Engineer: The target is the bacterial small ribosomal subunit protein uS17.

Target sequence: MSTSDTTPKEGKKRQLSGSVVRKSGAKTVCVEIVRAVSHPLYGKRMNRTARYLAHDESDAIAVGDTVLIEESRPLSKKKRWIVIKAI

Starting nanobody, numbered sequentially along the chain: QVQLQESGGGLVQAGGSLRLSCAASGRTVSDLNVGWFRQAPGKEREFVAAIFWRDGSTYDADSVKGRFAISRDNAKNTVYLQMNSLKPEDTAVYYCAAKIRGYLSRRDRAYSYWGQGTQVTVSS

Folding the sequences together gives this model.
Amino acid sequence: MSTSDTTPKEGKKRQLSGSVVRKSGAKTVCVEIVRAVSHPLYGKRMNRTARYLAHDESDAIAVGDTVLIEESRPLSKKKRWIVIKAI
Amino acid sequence: QVQLQESGGGLVQAGGSLRLSCAASGRTVSDLNVGWFRQAPGKEREFVAAIFWRDGSTYDADSVKGRFAISRDNAKNTVYLQMNSLKPEDTAVYYCAAKIRGYLSRRDRAYSYWGQGTQVTVSS
Repeated sequence: MSTSDTTPKEGKKRQLSGSVVRKSGAKTVCVEIVRAVSHPLYGKRMNRTARYLAHDESDAIAVGDTVLIEESRPLSKKKRWIVIKAI
Repeated sequence: QVQLQESGGGLVQAGGSLRLSCAASGRTVSDLNVGWFRQAPGKEREFVAAIFWRDGSTYDADSVKGRFAISRDNAKNTVYLQMNSLKPEDTAVYYCAAKIRGYLSRRDRAYSYWGQGTQVTVSS
């Protein structure tokens, strides 16, 4: 936690958008993030994927939903993300 | 804990406008995710629009995008749905729903508190 005088500008928490690929226990979803990148030599678009465990406080998210997750303090041993939008 | 009261519904001709209000009590609207849902006779309840408690960002269903706008007034503790260019297909009971904080969702099961609904009827 940081404190400042009149205009507190904390470092913004990272936000990632992706799809829920499975439910991973109570109030936890596994979210797959896909980024398109250009191949350094050939210029072709390539996809990179990563999966993150994210907290779903309402336990109302379904597999296939698009979600926005945000970095958080550790909520459990492996869970560093929380769902903030499921639109 | 949270009570919601919708108002502003009624009969309007196609192409017209209405503004619905959702007055909240028990909690400040700046702590609430608020969504509007609607249900026409014989149809499933559908998401219309929602506003995120944390930053006031808004999301609209594709069927109303460009025509409806959700907003809030923290001083009046009220959320609004401005409905423009109304069509007969917009005829439904409109419900205001809320969740204390948490994530913003288009799913009705994510909301814990519900108003009783207000009828909107769009005549051709």

Analyst: All the structures and binding effects here come from computation, not measurement.

Engineer: Should I expect Arg54Ile in the nanobody to boost binding?

Analyst: No, expect a large decline. In the starting design, Arg54 in CDR2 forms a salt bridge with the target's Glu70. Isoleucine has no charge to offer that carboxylate, and the variant cannot be placed reliably on the target. Losing the charge pair is the likely cause.

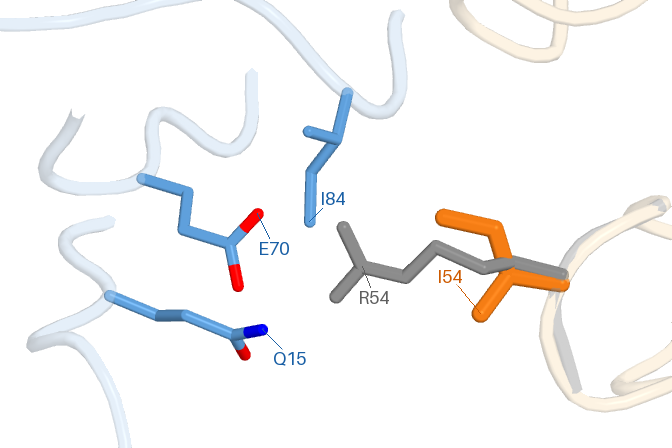
Arg54Ile laid onto the earlier pose near Gln15, Glu70 and Ile84, with the old side chain gray, the new one orange and target residues blue. These views use one predicted model apiece and draw its polar contacts as dashes; some don't hold up in repeat predictions, and the text doesn't count them.

Engineer: In what direction, if any, would Arg54Trp move binding?

Analyst: Sharply downward, the prediction says, and no dependable binding mode emerges. Tryptophan is large and can donate a hydrogen bond, but it is neutral and rigid. Bulk apparently cannot replace arginine's charged tip at the target's Glu70.

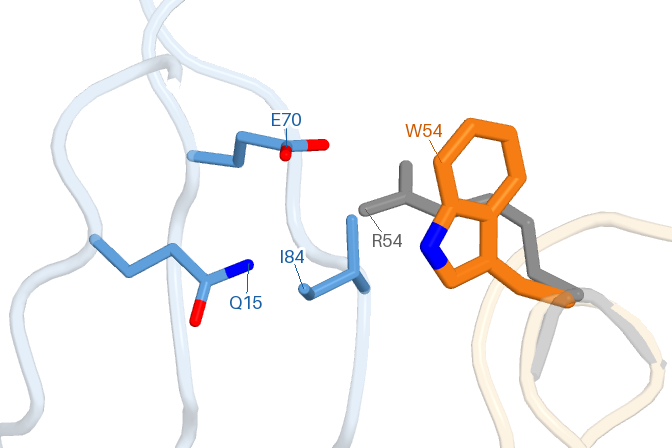
Arg54Trp overlaid on the earlier pose, with the target's Gln15, Glu70 and Ile84.

Engineer: My colleague thinks Arg54Gly binds more poorly than the best design so far. Is that true?

Analyst: The prediction agrees, though the drop is smaller than with isoleucine or tryptophan. Glycine removes the side chain and its salt bridge to the target's Glu70, leaving the pose uncertain. An empty space may be easier to tolerate there than an ill-suited hydrophobic group. Arg54 stays.

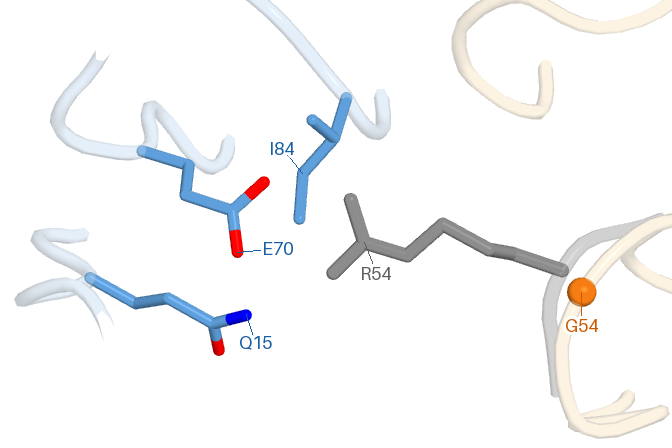
Arg54Gly superimposed on the earlier pose, beside the target's Gln15, Glu70 and Ile84.

Engineer: Is the Ser57Leu variant expected to keep, gain or lose binding?

Analyst: It is likely to lose binding. Ser57, also in CDR2, hydrogen-bonds to the target's Lys85. Leucine's side chain cannot hydrogen-bond and needs more room, and either could explain the loss. The modelled complex is too uncertain to tell which.

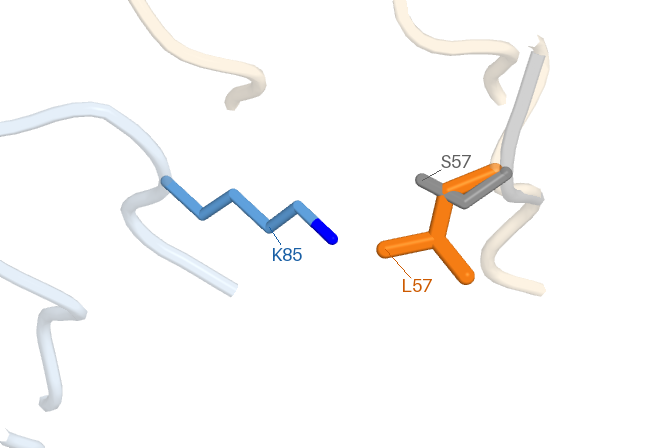
Ser57Leu laid onto the earlier pose, next to the target's Lys85.

Engineer: Does Tyr59Arg make the nanobody stick better?

Analyst: No, predicted binding gets much worse, with no trustworthy pose. Tyr59 in CDR2 hydrogen-bonds to the target's Lys85 and rests against both Lys85 and Ile87. Arginine gives up the flat ring and brings a positive charge toward a lysine, so poorer packing and repulsion are both plausible.

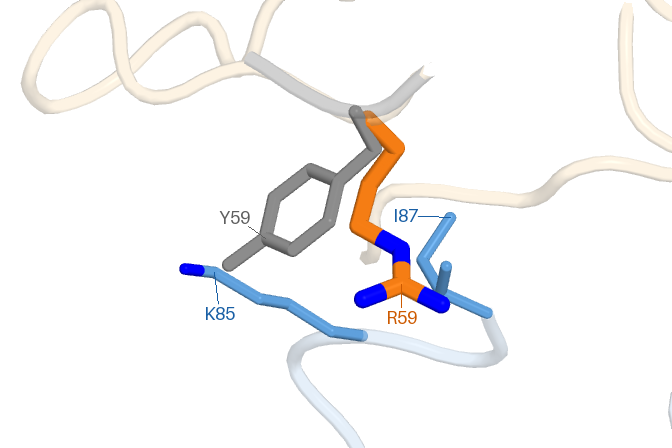
Tyr59Arg overlaid on the earlier pose, with the target's Lys85 and Ile87.

Engineer: Should I expect a boost from Arg106Leu?

Analyst: No, expect a decline. Arg106 in CDR3 lies against Ile87, the last residue of the target sequence. Leucine might seem a natural partner for isoleucine, yet the variant finds no reliable placement. Arginine's length or charge may matter in a way that this contact doesn't reveal.

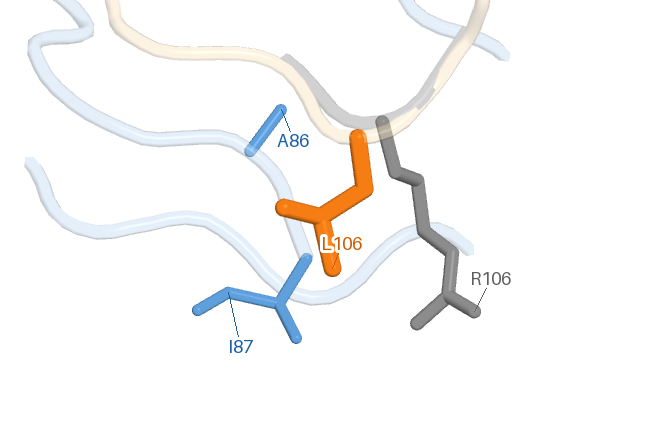
Arg106Leu beside the target's Ala86 and Ile87.

Engineer: Which way, if any, would Leu104Thr move binding?

Analyst: Downward, as modelled. The backbone of Leu104 in CDR3 hydrogen-bonds to the backbone of the target's Ile84 and Ala86, much as neighboring strands pair, while its side chain touches Lys85 and Ile87. Threonine could in principle keep those bonds, but its pose is unresolved. Its hydroxyl probably sits poorly against isoleucine and the hydrocarbon stem of lysine.

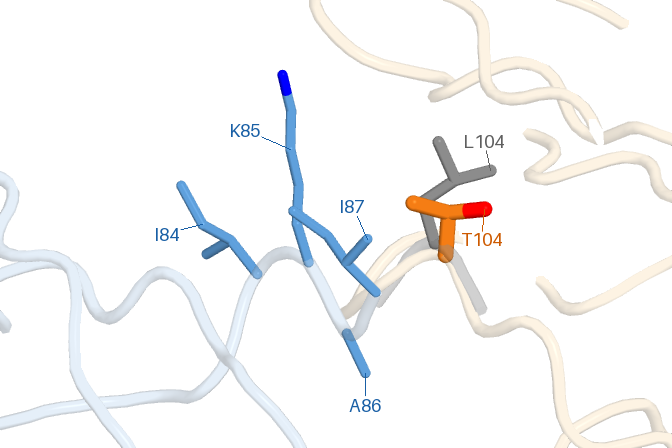
Leu104Thr with the target's Ile84, Lys85, Ala86 and Ile87.

Engineer: Is my colleague right that Tyr103Ser binds more poorly than the best design so far?

Analyst: No, it is predicted to bind more strongly. Tyr103 in CDR3 hydrogen-bonds to the target's Asp56 and the backbone of Ala60, and presses against Asp56, Ser58, Ile61, Val83, Ile84 and Ala86. Serine keeps only the contact with Val83 and Ile84.

Those losses don't explain a gain. One possibility is that a small side chain lets the loop settle more comfortably along the target's strand. In keeping with that, the nanobody's Arg106 now makes a backbone hydrogen bond with the target's Ala86. Tyr103Ser is carried forward.

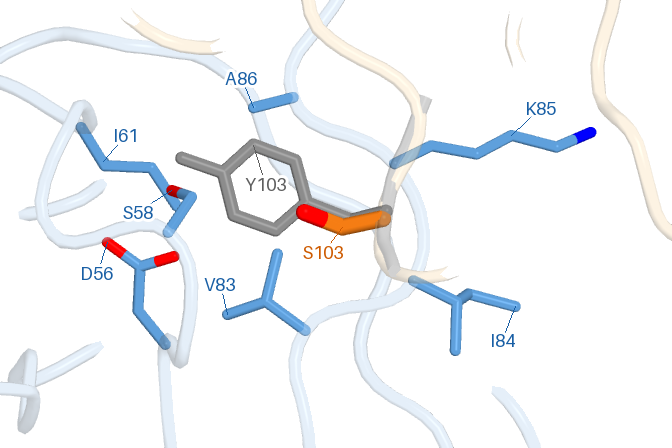
Tyr103Ser among the target's Asp56, Ser58, Ile61, Val83, Ile84, Lys85 and Ala86.

Engineer: With Ser103 in place, would Arg106His keep, gain or lose binding?

Analyst: It is likely to lose binding. Histidine preserves arginine's backbone bond to the target's Ala86 and its contact with Ile87, and even adds a hydrogen bond to the Ala86 backbone. The contacts therefore don't account for the decline. Like leucine, histidine is shorter than arginine and usually neutral, which may be what counts.

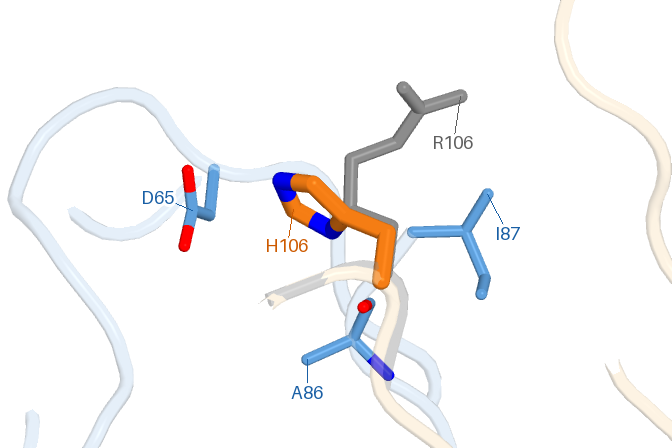
Arg106His near the target's Asp65, Ala86 and Ile87.

Engineer: Does Arg107Met make the nanobody hold the target better?

Analyst: No, computed binding is far weaker. Arg107 in CDR3 forms a salt bridge with the target's Asp65. Methionine is also long and flexible, but it is uncharged and makes no lasting contact with the target. The nanobody's Phe52 picks up a contact with the target's Ile84, which evidently does not make up for the lost charge pair.

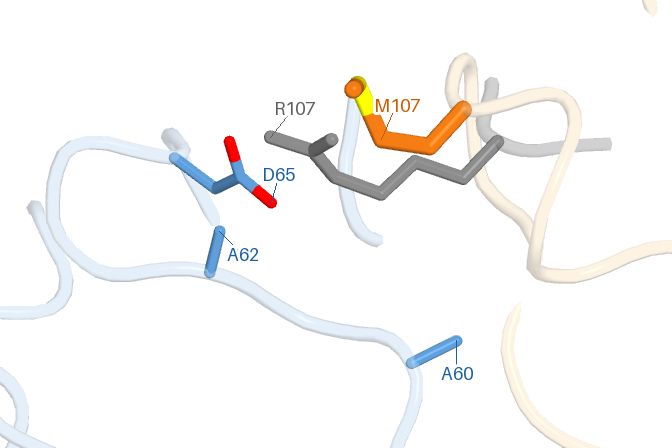
Arg107Met with the target's Ala60, Ala62 and Asp65.

Engineer: Should I expect Leu104Tyr to strengthen binding?

Analyst: No, expect a steep decline. Where leucine pairs its backbone with the target's Ile84 and Ala86 and fits against Lys85 and Ile87, tyrosine yields no convincing complex. Its long ring may be too big to fit while the backbones stay close. Like threonine, it also brings a hydroxyl to a largely hydrophobic contact.

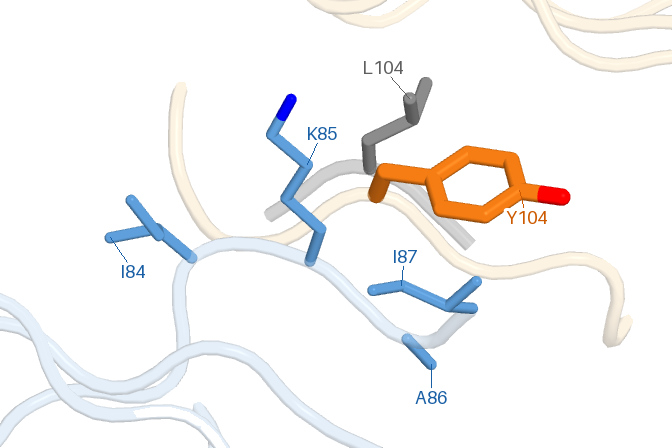
Leu104Tyr alongside the target's Ile84, Lys85, Ala86 and Ile87.

Engineer: In what direction, if any, would Ser103Trp shift binding?

Analyst: Far downward, by prediction. Serine sits against the target's Val83 and Ile84, whereas the tryptophan variant has no well-defined pose. Since serine also outperforms tyrosine here, I infer that large aromatic side chains crowd this part of the interface.

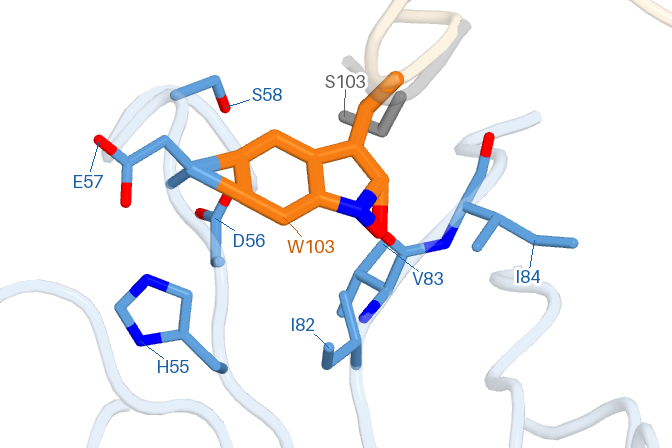
Ser103Trp among the target's His55, Asp56, Glu57, Ser58, Ile82, Val83 and Ile84.

Engineer: My colleague suspects Leu104Val binds more poorly than the best design so far. Does it?

Analyst: No, its predicted binding is stronger. Valine keeps the backbone bonds to the target's Ile84 and Ala86 and the side-chain contacts with Lys85 and Ile87. Elsewhere, the nanobody's Ser57 loses its hydrogen bond to the target's Lys85, and its Arg109 loses touch with the target's Ala60.

Nothing in those contacts explains the gain. Valine's branching favors an extended backbone, which may suit the strand-like pairing. Threonine has that shape too but is polar, so the position seems to want something both compact and hydrophobic, although threonine was tried with Tyr103 still present. Leu104Val is carried forward with Tyr103Ser.

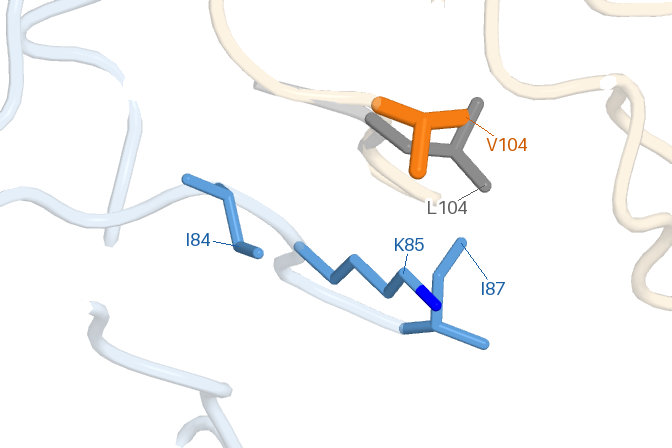
Leu104Val against the target's Ile84, Lys85 and Ile87.

Engineer: Now that Val104 is present, is Arg106His expected to keep, gain or lose binding?

Analyst: It is likely to lose binding, as in the earlier round. Histidine again retains the backbone bond with the target's Ala86 and adds a hydrogen bond to that backbone, but this time it gives up arginine's contact with Ile87. That may contribute, though it can't be the whole explanation, because the earlier variant declines with that contact intact.

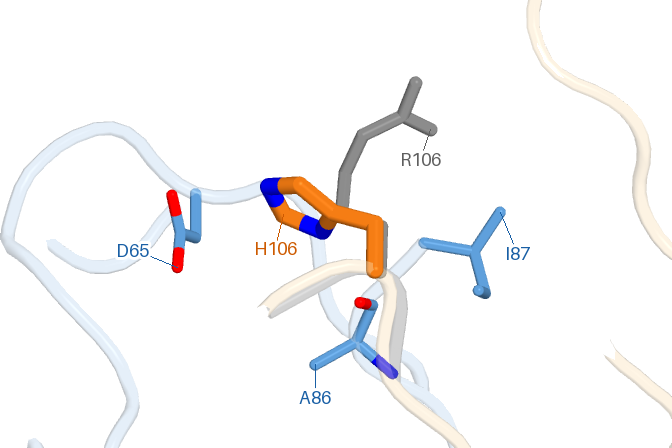
Arg106His in the Val104 design, with the target's Asp65, Ala86 and Ile87.

Engineer: Does Phe52Ile make the nanobody stick better?

Analyst: No, modelled binding becomes much worse. Phe52 in CDR2 leans on the target's Lys85, and with isoleucine there is no credible placement. Both residues are hydrophobic, so shape probably matters: a broad aromatic face can cover a lysine side chain in a way that a short, branched group cannot.

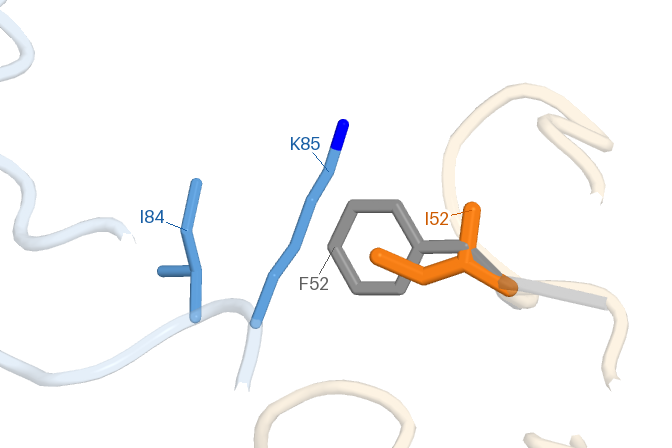
Phe52Ile superimposed on the earlier pose, with the target's Ile84 and Lys85.

Engineer: Should I expect Arg54Lys to boost binding?

Analyst: No, expect a large decline. Lysine keeps the positive charge, but it only grazes the target's Glu70, and the salt bridge is gone. The nanobody's Arg109 regains contact with the target's Ala60 without rescuing the result. Taken with isoleucine, tryptophan and glycine, this suggests the site needs arginine's reach and its forked guanidinium group as well as its charge.

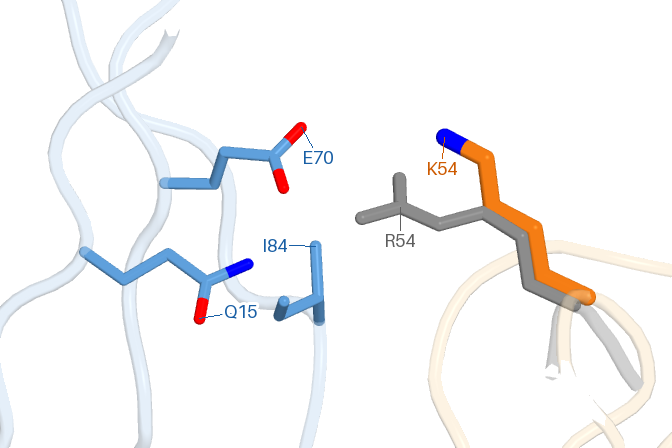
Arg54Lys near the target's Gln15, Glu70 and Ile84.

Engineer: Where, if anywhere, would Arg106Tyr take binding?

Analyst: Steeply downward in the prediction. Arginine supplies a backbone bond to the target's Ala86 and contact with Ile87, while the tyrosine variant cannot be positioned with any certainty. Leucine, histidine and tyrosine all fall short, so a long, flexible, positive side chain seems preferred, though the contacts don't show why.

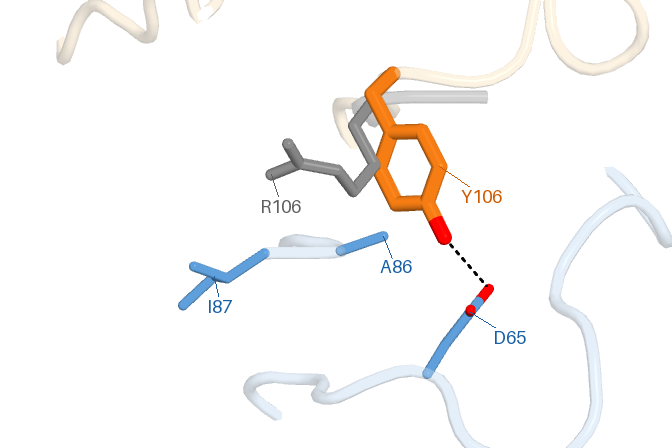
Arg106Tyr beside the target's Asp65, Ala86 and Ile87.

Engineer: Is it true, as my colleague thinks, that Val104Pro binds more poorly than the best design so far?

Analyst: Yes, it is predicted to bind far more poorly, and its pose is unreliable. Valine's backbone pairs with the target's Ile84 and Ala86. Proline has no amide hydrogen to donate, and its ring restricts the backbone. It probably breaks that pairing, even though it is compact and nonpolar.

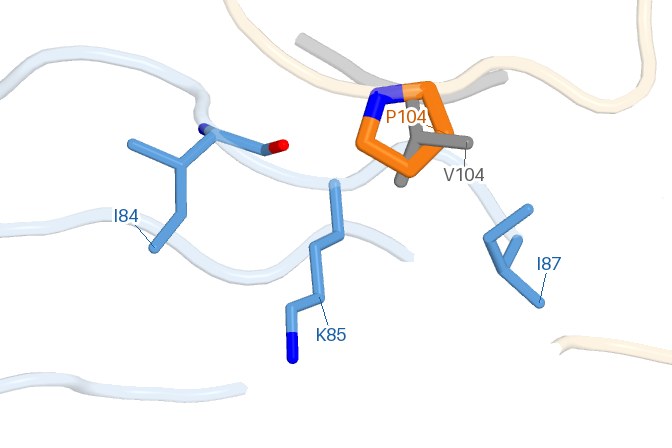
Val104Pro laid onto the earlier pose, with the target's Ile84, Lys85 and Ile87.

Engineer: Would Gly102Ile keep, gain or lose binding?

Analyst: It is likely to gain binding. Gly102 in CDR3 makes only a glancing contact with the target's Ile84. Isoleucine reaches the target's Glu57, presumably resting on the hydrocarbon part of that residue. The nanobody's Phe52 also gains contact with the target's Ile84, while its Ser103 lets go of the target's Val83. The added surface may help, as may the stiffening that comes from replacing a glycine. This substitution is kept.

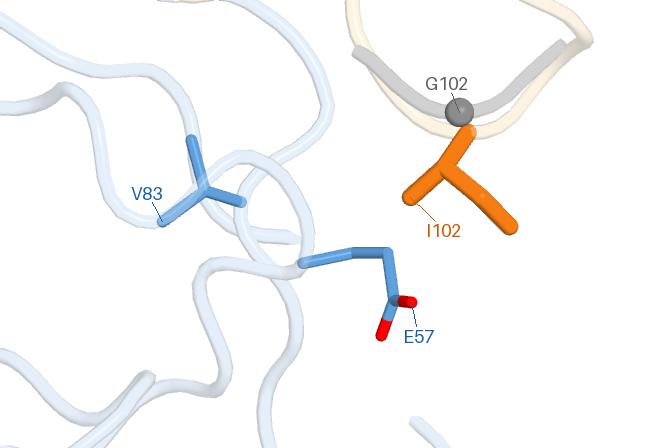
Gly102Ile with the target's Glu57 and Val83.

Engineer: Which design comes out best overall?

Analyst: The one carrying Gly102Ile/Tyr103Ser/Leu104Val, all in CDR3. It is predicted to bind far better than the starting nanobody, although its modelled interface is only moderately certain.

Its sequence is: QVQLQESGGGLVQAGGSLRLSCAASGRTVSDLNVGWFRQAPGKEREFVAAIFWRDGSTYDADSVKGRFAISRDNAKNTVYLQMNSLKPEDTAVYYCAAKIRISVSRRDRAYSYWGQGTQVTVSS

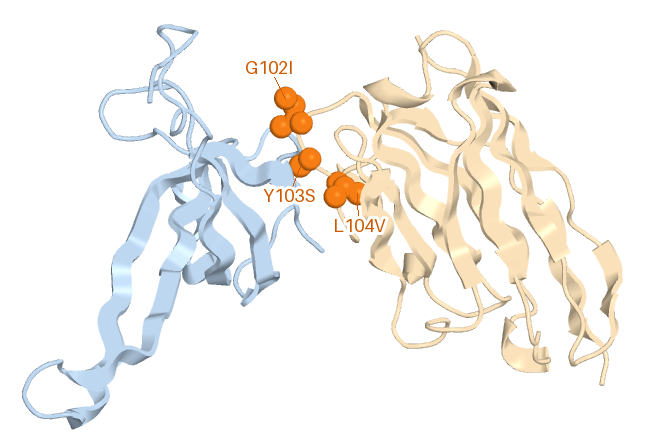
The whole final complex, with the target pale blue, the nanobody pale orange and the side chains that differ from the start as orange spheres.

Engineer: What does this target want from a binder?

Analyst: The predictions favor an interface built along the target's stretch from Ile84 to Ile87. The nanobody's Val104 and Arg106 pair with its backbone, while Phe52 and Tyr59 cover Lys85 with aromatic rings, Tyr59 adding a hydrogen bond and contact with Ile87. Salt bridges complete the site, from the nanobody's Arg54 to the target's Glu70 and from its Arg107 to the target's Asp65.

Within CDR3, the predictions favor isoleucine over glycine at 102, a small residue at 103, a compact hydrophobic residue with a free backbone amide at 104, and arginine at 106. Ser57 in CDR2 does better than leucine, though its hydrogen bond appears dispensable.

They argue against large aromatics at 103, 104 or 106, threonine or proline at 104, and giving up the rings at 52 and 59. They also disfavor replacing either salt-bridging arginine, even with lysine at 54.